The target is [ribosomal protein bS18]-alanine N-acetyltransferase from Bacteroidales, possibly a single domain of it.

Target sequence: MKPAIILKQASSEALDEVMEIENTCFGADAFSRRQIAYLITCAKGIFFIAEYNGMTAGYLSFIISRRHHTGRIYSVAVAPGHRGLGLADTLMDKTIAYAKEQNLRAVFLEVRTDNTAAIRLYEKKGFITRSVKQHYYHDGAPAYKMALFLQTLP

Starting minibinder sequence: DEDDEDFEEASELALDFADYVAREEAGAPVYDFYGRRDRNDPNRYLFEALYRDARSGRSRSLDIELYSAADDGDVLRPFFKLDDRDRDR

This is the structural model for those sequences.
């Protein structure tokens, strides 16, 4: 019996499926096809896809800064029909494991301060709030900058 | 400081993306790159990358804007959205 959730690194062959989820989830705020292609094929880091029962249902883009030896969760999306199934949780676990494998010192993200469900997920994974960015989103909403520290530096 | 680090990160991402576009679409590297933080919105970054189309020989530019997109429920974009626009120079 196959697992319900399967994670894999995206390839260029996934571009159409990722674009469908991106457009559905973000509408006018969706990344362009050329941006998603860059994230999948060229960006420093990794692009994970989550399949649920054989269907592409979510993804996570993770970017590495070589200068700072840190990673950033750049985008996470779960298709509306596949929410509440642990896809974001599973993608986060895989990404954190990858960040450890890459010997990064920390992983960063920003999250809307009223997105209680996302904050709770990140706190469960060990992320802590480092600062508040006022007027972070274009609608004026603030964000928490959160960090997961992965190693003690000498 | 954290603001300088964020700008350096955004610059790194924007240049890397611009170089990808220039190589994929024009067969040439970026030859100039300019960036600044928006004076009126400290979370908005503006970049311009210049490259030369290898086939036509024309200089082209890619304008890149990084800013925070909306974030709602299980749809998360913890970092900046890129908007980009080609123009001939």
């Amino acid at each position: 019996m196959k697992p319900a959730i399967i994670l894999k690194q995206a390839s260029s062959e996934a571009l159409d499926e990722v674009m469908e989820i991106e457009n559905t989830c973000f509408g006018a705020d969706a990344f362009s096809r050329r941006q998603i292609a860059y994230l999948i094929t060229c960006a420093k880091g990794i692009f994970f896809i989550a399949e649920y029962n054989g269907m592409t249902a979510g993804y996570l883009s993770f970017i590495i800064s070589r200068r700072h030896h840190t990673g950033r969760i750049y985008s996470v999306a779960v298709a509306p029909g596949h929410r509440g199934l642990g896809l974001a949780d599973t993608l986060m676990d895989k990404t954190i494991a990858y960040a450890k494998e890459q010997n990064l010192r920390a992983v960063f993200l920003e999250v809307r301060t009223d997105n209680t469900a996302a904050i709770r997920l990140y706190e469960k994974k060990g992320f802590i709030t480092r600062s508040v960015k006022q007027h972070y989103y274009h609608d004026g909403a603030p964000a928490y900058k959160m960090a997961l520290f992965l190693q003690t530096l000498p | 400081d954290e603001d300088d680090e964020d700008f350096e990160e955004a610059s790194e991402l924007a240049l890397d993306f611009a170089d990808y576009v220039a190589r994929e679409e024009a067969g040439a590297p970026v030859y100039d790159f300019y960036g600044r933080r928006d004076r009126n919105d400290p979370n908005r970054y503006l970049f311009e990358a210049l490259y030369r189309d290898a086939r036509s020989g024309r200089s082209r530019s890619l304008d890149i804007e990084l800013y925070s997109a909306a974030d709602d429920g299980d749809v998360l974009r913890p970092f900046f959205k890129l908007d980009d626009r080609d123009r001939d120079r």

All structures and effects described here come from a computational model and have not been verified by experiment.

## Candidate 1: position 68

The first candidate has alanine in place of Ser68, a binder loop residue that lies against the target's Tyr136 and Tyr137 and hydrogen-bonds to the Tyr136 backbone. The mutation is predicted to be neutral, and the starting sequence remains the working design. Alanine loses the bond but still meets both tyrosines, so the hydroxyl seems dispensable.

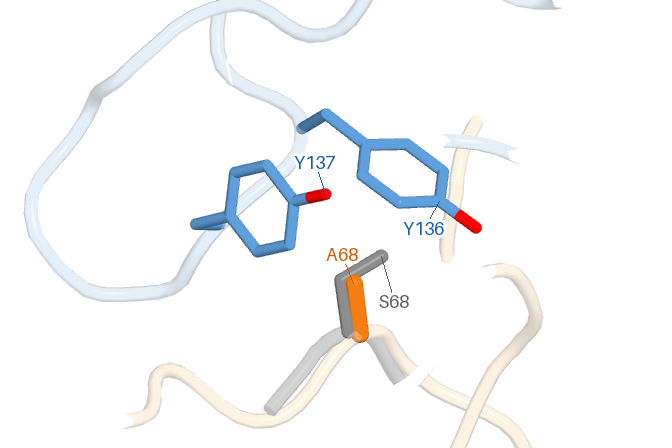
Alanine (orange) in place of Ser68 (gray), with the target's Tyr136 and Tyr137 (blue). Dashes in these pictures mark polar contacts in a single prediction; a bond that most other predictions lack is treated as absent in the text.

## Candidate 2: positions 41, 68 and 76

Three loop mutations come together: asparagine in place of Asp41, alanine in place of Ser68 and glycine in place of Leu76. Asp41 has no lasting target contact, while Leu76 rests on the target's Val76, Ala118 and Tyr122 and pairs backbones with that valine.

The set is expected to enhance affinity and becomes the working design. Ala68 forms a backbone hydrogen bond with the target's His138, whereas Asn41 and Gly76 only graze the target. Glycine may let the loop resettle, since the binder's Val75 moves onto the target's Val76, but no single mutation can be credited.

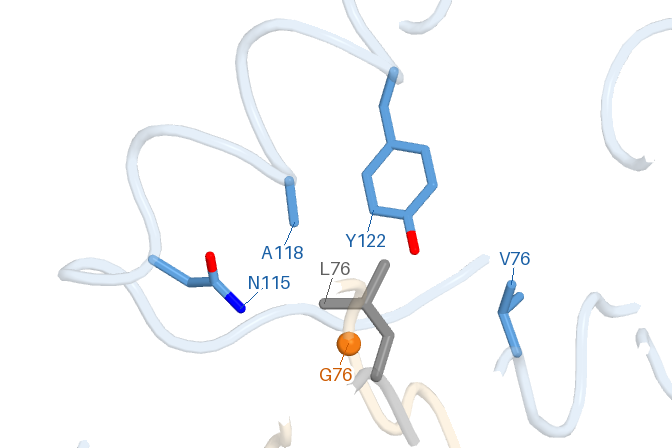
Glycine in place of Leu76, with the target's Val76, Asn115, Ala118 and Tyr122.

## Candidate 3: positions 13, 17, 68 and 70

This candidate carries valine in place of both Leu13 and Phe17, tyrosine in place of Ala68 and asparagine in place of Ala70. The first two, on helix 1, flank the target's Tyr38; the alanines meet its Tyr136–Asp139 loop.

It is predicted to bind far worse and is dropped. The binder shifts, both valines make less contact, Tyr68 loses the His138 bond and Asn70 hardly reaches the target. Smaller helix residues and larger loop residues may both spoil the fit.

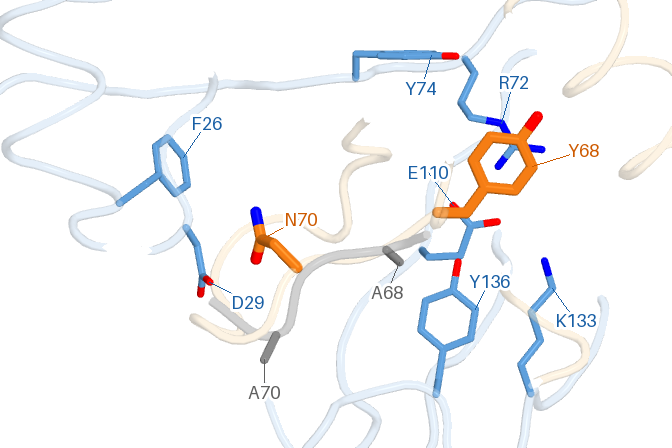
Tyrosine in place of Ala68 and asparagine in place of Ala70, with the old binder overlaid on the new pose, near the target's Asp29, Arg72 and Tyr136.

## Candidate 4: position 43

Here the binder has histidine in place of Asn43, a loop residue that touches the target's Tyr136 and hydrogen-bonds to the backbone of Gln134 and His135. The mutation is predicted to improve binding and joins the working design. Histidine keeps the Gln134 bond and lies against both Lys133 and Tyr136, probably because its ring offers more surface while remaining polar.

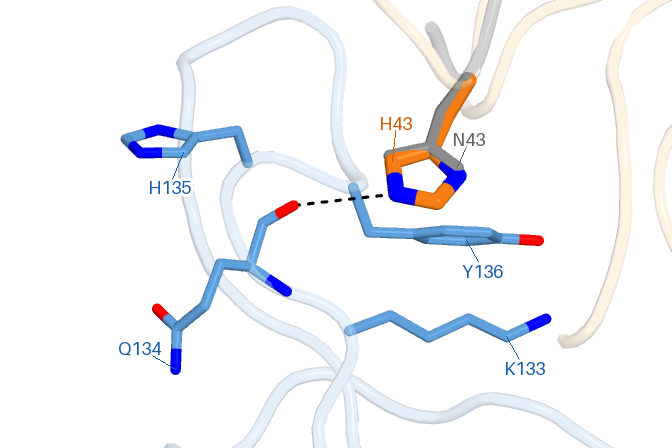
Histidine in place of Asn43, with the target's Lys133, Gln134, His135 and Tyr136.

## Candidate 5: position 79

The mutation is glutamate in place of Phe79, which sits in strand 4 against the target's Arg72 and Tyr74 and pairs with the Tyr74 backbone. It is predicted to be deleterious and is not kept. Glutamate forms a salt bridge with Arg72, but loses the backbone bond and lies near the target's Glu110, where repulsion may outweigh the gain.

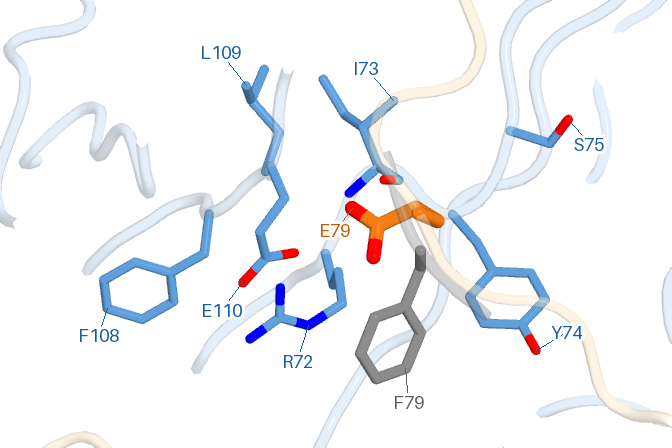
Glutamate in place of Phe79, with the target's Arg72, Tyr74 and Glu110.

## Candidate 6: positions 2, 69, 79 and 80

This candidate has aspartate in place of Glu2, proline in place of Ala69, lysine in place of Phe79 and methionine in place of Phe80. On the target, Glu2 bonds with Ser131 and Lys145, Ala69 touches Asp29, Phe79 rests on Arg72 and Tyr74, and Phe80 meets Gln35, Tyr74 and Tyr136.

It is predicted to bind better, and all four mutations enter the working design. The pose shifts: Lys79 now hydrogen-bonds to the backbone of the target's Ala28 and Ala30 and lies on Phe31, while Met80 settles against Gln35 and Tyr38. Pro69 stays on Asp29, and Asp2 makes no stable contact. The benefit may come from the reseated strand rather than any one side chain.

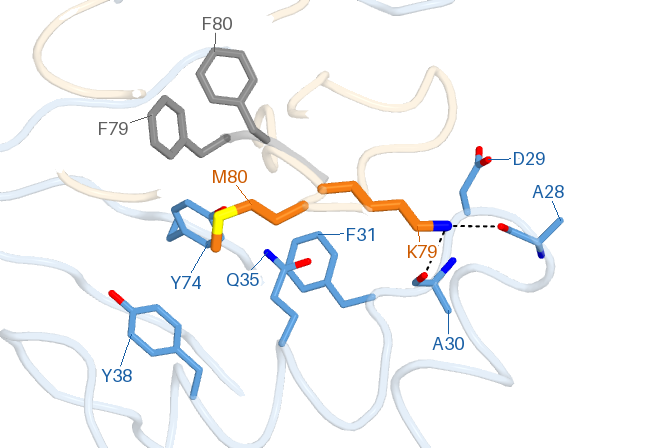
Lysine in place of Phe79 and methionine in place of Phe80, with the old binder overlaid on the new pose, near the target's Ala28, Ala30, Phe31, Gln35 and Tyr38.

## Candidate 7: position 17

Helix 1 receives tyrosine in place of Phe17, whose ring lies against the target's Arg34, Gln35 and Tyr38. This is expected to reduce affinity, so phenylalanine stays. Tyrosine touches the same residues, leaving the result without a clear local explanation, though the binder's nearby Tyr20 loses its hold on the target's Ala37 and Thr41.

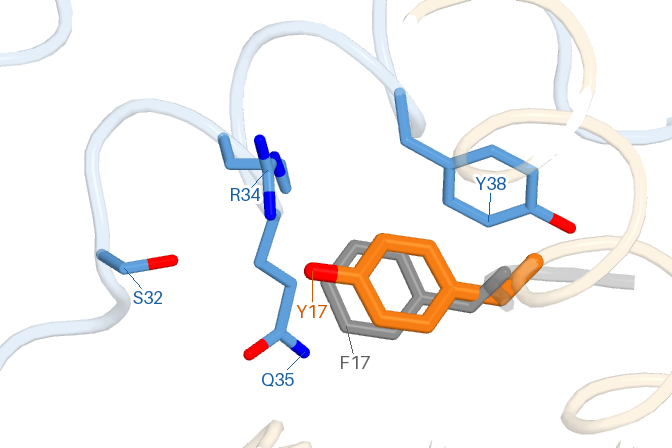
Tyrosine in place of Phe17, with the target's Arg34, Gln35 and Tyr38.

## Candidate 8: positions 17, 67 and 74

The mutations are glutamine in place of both Phe17 and Tyr67, and glycine in place of Asp74. Phe17 occupies the site just described, Tyr67 in strand 3 touches the target's His138, and the loop residue Asp74 engages its Asn115, Ala118 and Tyr122.

The combination is predicted to impair binding and is set aside. Gln67 still meets His138, but Gln17 covers less of the target, and Gly74 retains only a backbone bond to Tyr122. Either loss could contribute.

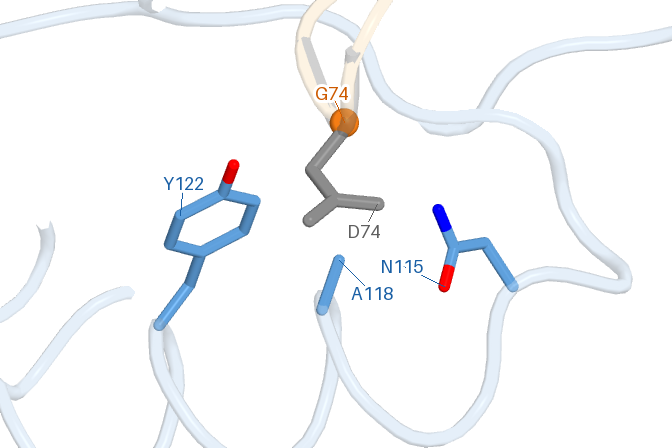
Glycine in place of Asp74, with the target's Asn115, Ala118 and Tyr122.

## Candidate 9: position 70

The loop takes valine in place of Ala70, which touches the target's Asp139 and bonds to Arg112 through its own backbone. Predicted to bind worse, this candidate is discarded. Valine actually adds contacts with the target's Asp29 and His138, but the binder's Tyr20 and Val75 lose some of theirs. The extra bulk may nudge the binder out of position.

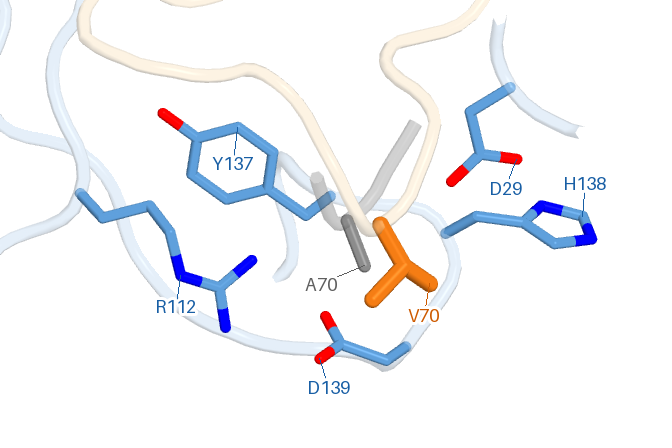
Valine in place of Ala70, with the target's Asp29, Arg112, His138 and Asp139.

## Candidate 10: positions 17, 43, 75 and 76

This candidate combines tryptophan in place of Phe17, asparagine in place of His43, isoleucine in place of Val75 and proline in place of Gly76. Phe17 and His43 sit as described above. Val75 nestles among the target's Ile73, Ser75, Val76 and Tyr122, and Gly76 pairs backbones with Glu110.

The set is expected to reduce affinity sharply and is not adopted. Trp17 and Asn43 keep their predecessors' partners, but Ile75 retains only the target's Val76. Pro76, lacking an amide hydrogen, loses the Glu110 bond. The loop is a plausible culprit, though this is not isolated.

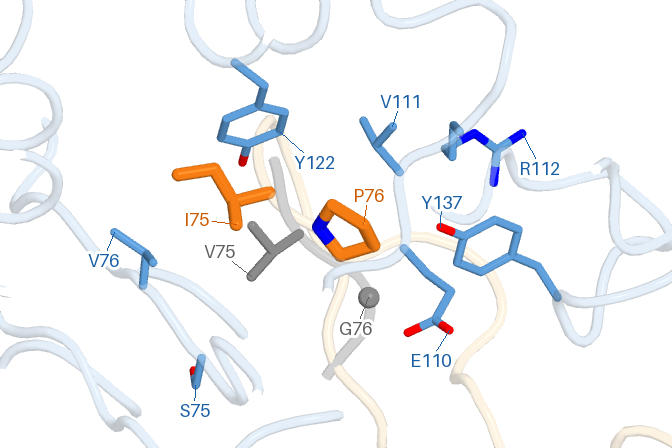
Isoleucine in place of Val75 and proline in place of Gly76, with the target's Val76, Glu110 and Tyr122.

## Candidate 11: positions 20, 69 and 75

Here the binder has serine in place of Tyr20, alanine in place of Pro69 and proline in place of Val75. Tyr20, on helix 1, covers the target's Ala37, Tyr38 and Cys42 and hydrogen-bonds to Thr41. Pro69 touches the target's Asp29, and Val75 fills the site beside Tyr122.

The mutations are predicted to be strongly deleterious, and none is kept. Ser20 holds only Tyr38, while Ala69 and Pro75 merely brush the target, so lost packing is the likely cause.

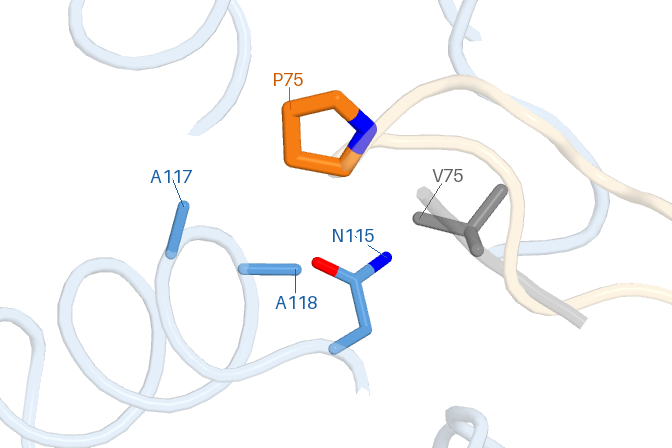
Proline in place of Val75, with the old binder overlaid on the new pose, near the target's Asn115, Ala117 and Ala118.

## Candidate 12: position 68

The sole mutation is glycine in place of Ala68, which rests on the target's Tyr136 and Tyr137 and pairs backbones with His138. It is predicted to impair binding severely, so alanine remains. Glycine makes only faint contact and loses the backbone bond. A small side chain, as in alanine or serine, probably seats this loop against the rings.

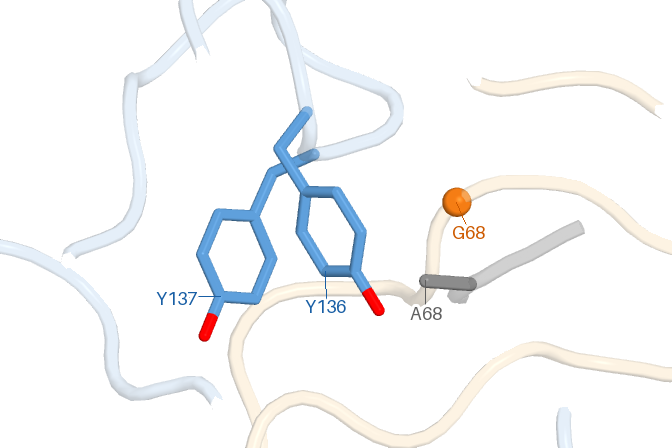
Glycine in place of Ala68, with the target's Tyr136 and Tyr137.

## Candidate 13: positions 20, 68, 69 and 77

This candidate has valine in place of Tyr20, tyrosine in place of Ala68, arginine in place of Pro69 and tryptophan in place of Arg77. The first three touch the target's Tyr38, Tyr136 and Asp29, respectively. Arg77 forms a salt bridge with its Glu22, lies on Phe26 and Phe31, and hydrogen-bonds to Asp29, Tyr59 and Ser75.

It is predicted to bind much worse and is dropped. The binder adopts a different pose, with Trp77 over by the target's Arg72 and Phe108, Tyr68 and Arg69 largely disengaged, and Val20 covering less. Tryptophan cannot reproduce arginine's charged network, which may contribute.

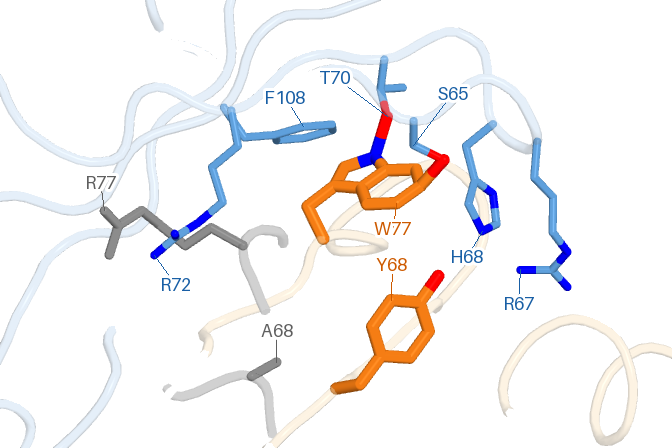
Tryptophan in place of Arg77 and tyrosine in place of Ala68, with the old binder overlaid on the new pose, near the target's Arg67, His68, Arg72 and Phe108.

## Candidate 14: position 70

The binder now has arginine in place of Ala70, the loop residue contacting the target's Arg112 and Asp139. The mutation is expected to reduce affinity greatly and is left out. Arginine trades both partners for the target's Asp29 and His138 and forms no salt bridge. As with valine, size may be the problem.

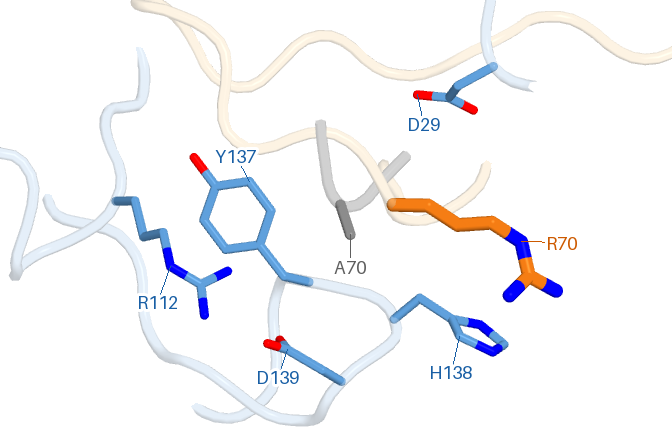
Arginine in place of Ala70, with the target's Asp29, Arg112, His138 and Asp139.

## Candidate 15: positions 69, 71 and 74

The loop carries tyrosine in place of Pro69, asparagine in place of Asp71 and glutamate in place of Asp74. Pro69 and Asp71 both engage the target's Asp29, and Asp74 hydrogen-bonds to its Asn115.

This candidate is predicted to bind worse, leaving the working design unchanged. Tyr69 gains contact with the target's His138, but Asn71 loses its backbone bond and Glu74 misses Asn115. The loop's hydrogen bonds appear sensitive even to conservative changes.

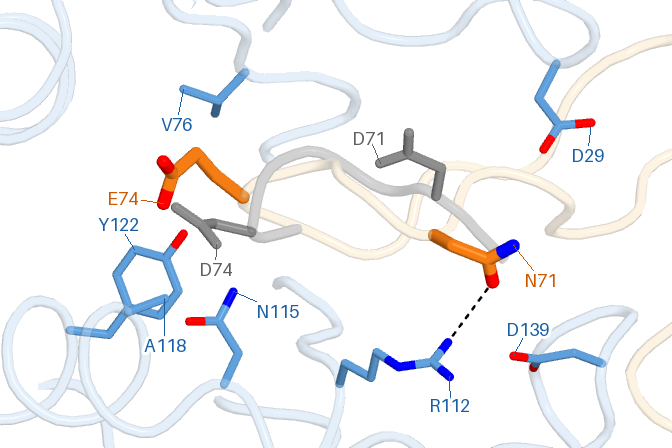
Glutamate in place of Asp74 and asparagine in place of Asp71, with the target's Asp29, Arg112 and Asn115.

## What the target favors

The best design is candidate 6, which includes the mutations of candidates 2 and 4. It has a confidently modelled interface and is predicted to bind far better than the start.

Final sequence: DDDDEDFEEASELALDFADYVAREEAGAPVYDFYGRRDRNNPHRYLFEALYRDARSGRSRSLDIELYAPADDGDVGRPKMKLDDRDRDR

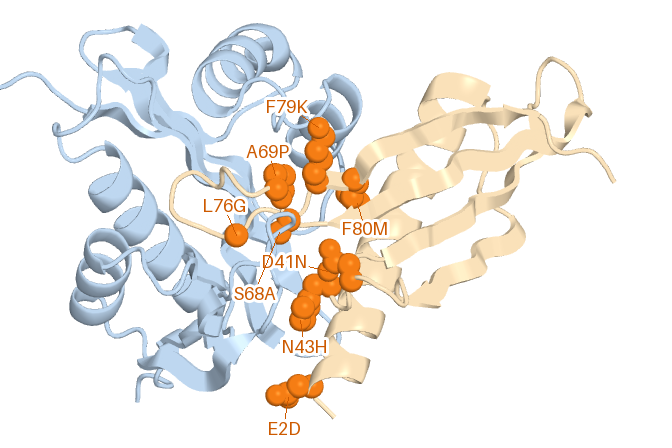
The final complex, with the target pale blue, the binder pale orange and side chains that differ from the start as orange spheres.

On binder helix 1, the predictions favor Leu13, Phe17 and Tyr20 as large side chains around the target's Tyr38. At binder position 43, they favor histidine against the target's Lys133 and Tyr136. Beside the target's Tyr136–Asp139 loop, they favor alanine at 70 and a small side chain, but not glycine, at 68.

Further along, the favored binder has Asp74 bonding to the target's Asn115, a compact Val75 against Tyr122, Gly76 pairing with Glu110, and a positively charged Arg77 reaching Glu22. Lys79 and Met80 follow, on the target's Phe31 and Tyr38. Most of these residues were varied only in combination, so their individual roles are less certain.

The predictions argue against bulk at binder positions 68 and 70, tyrosine at 17 and acidic side chains near the target's Glu110, and more tentatively against shrinking the helix residues or placing proline at 75 or 76.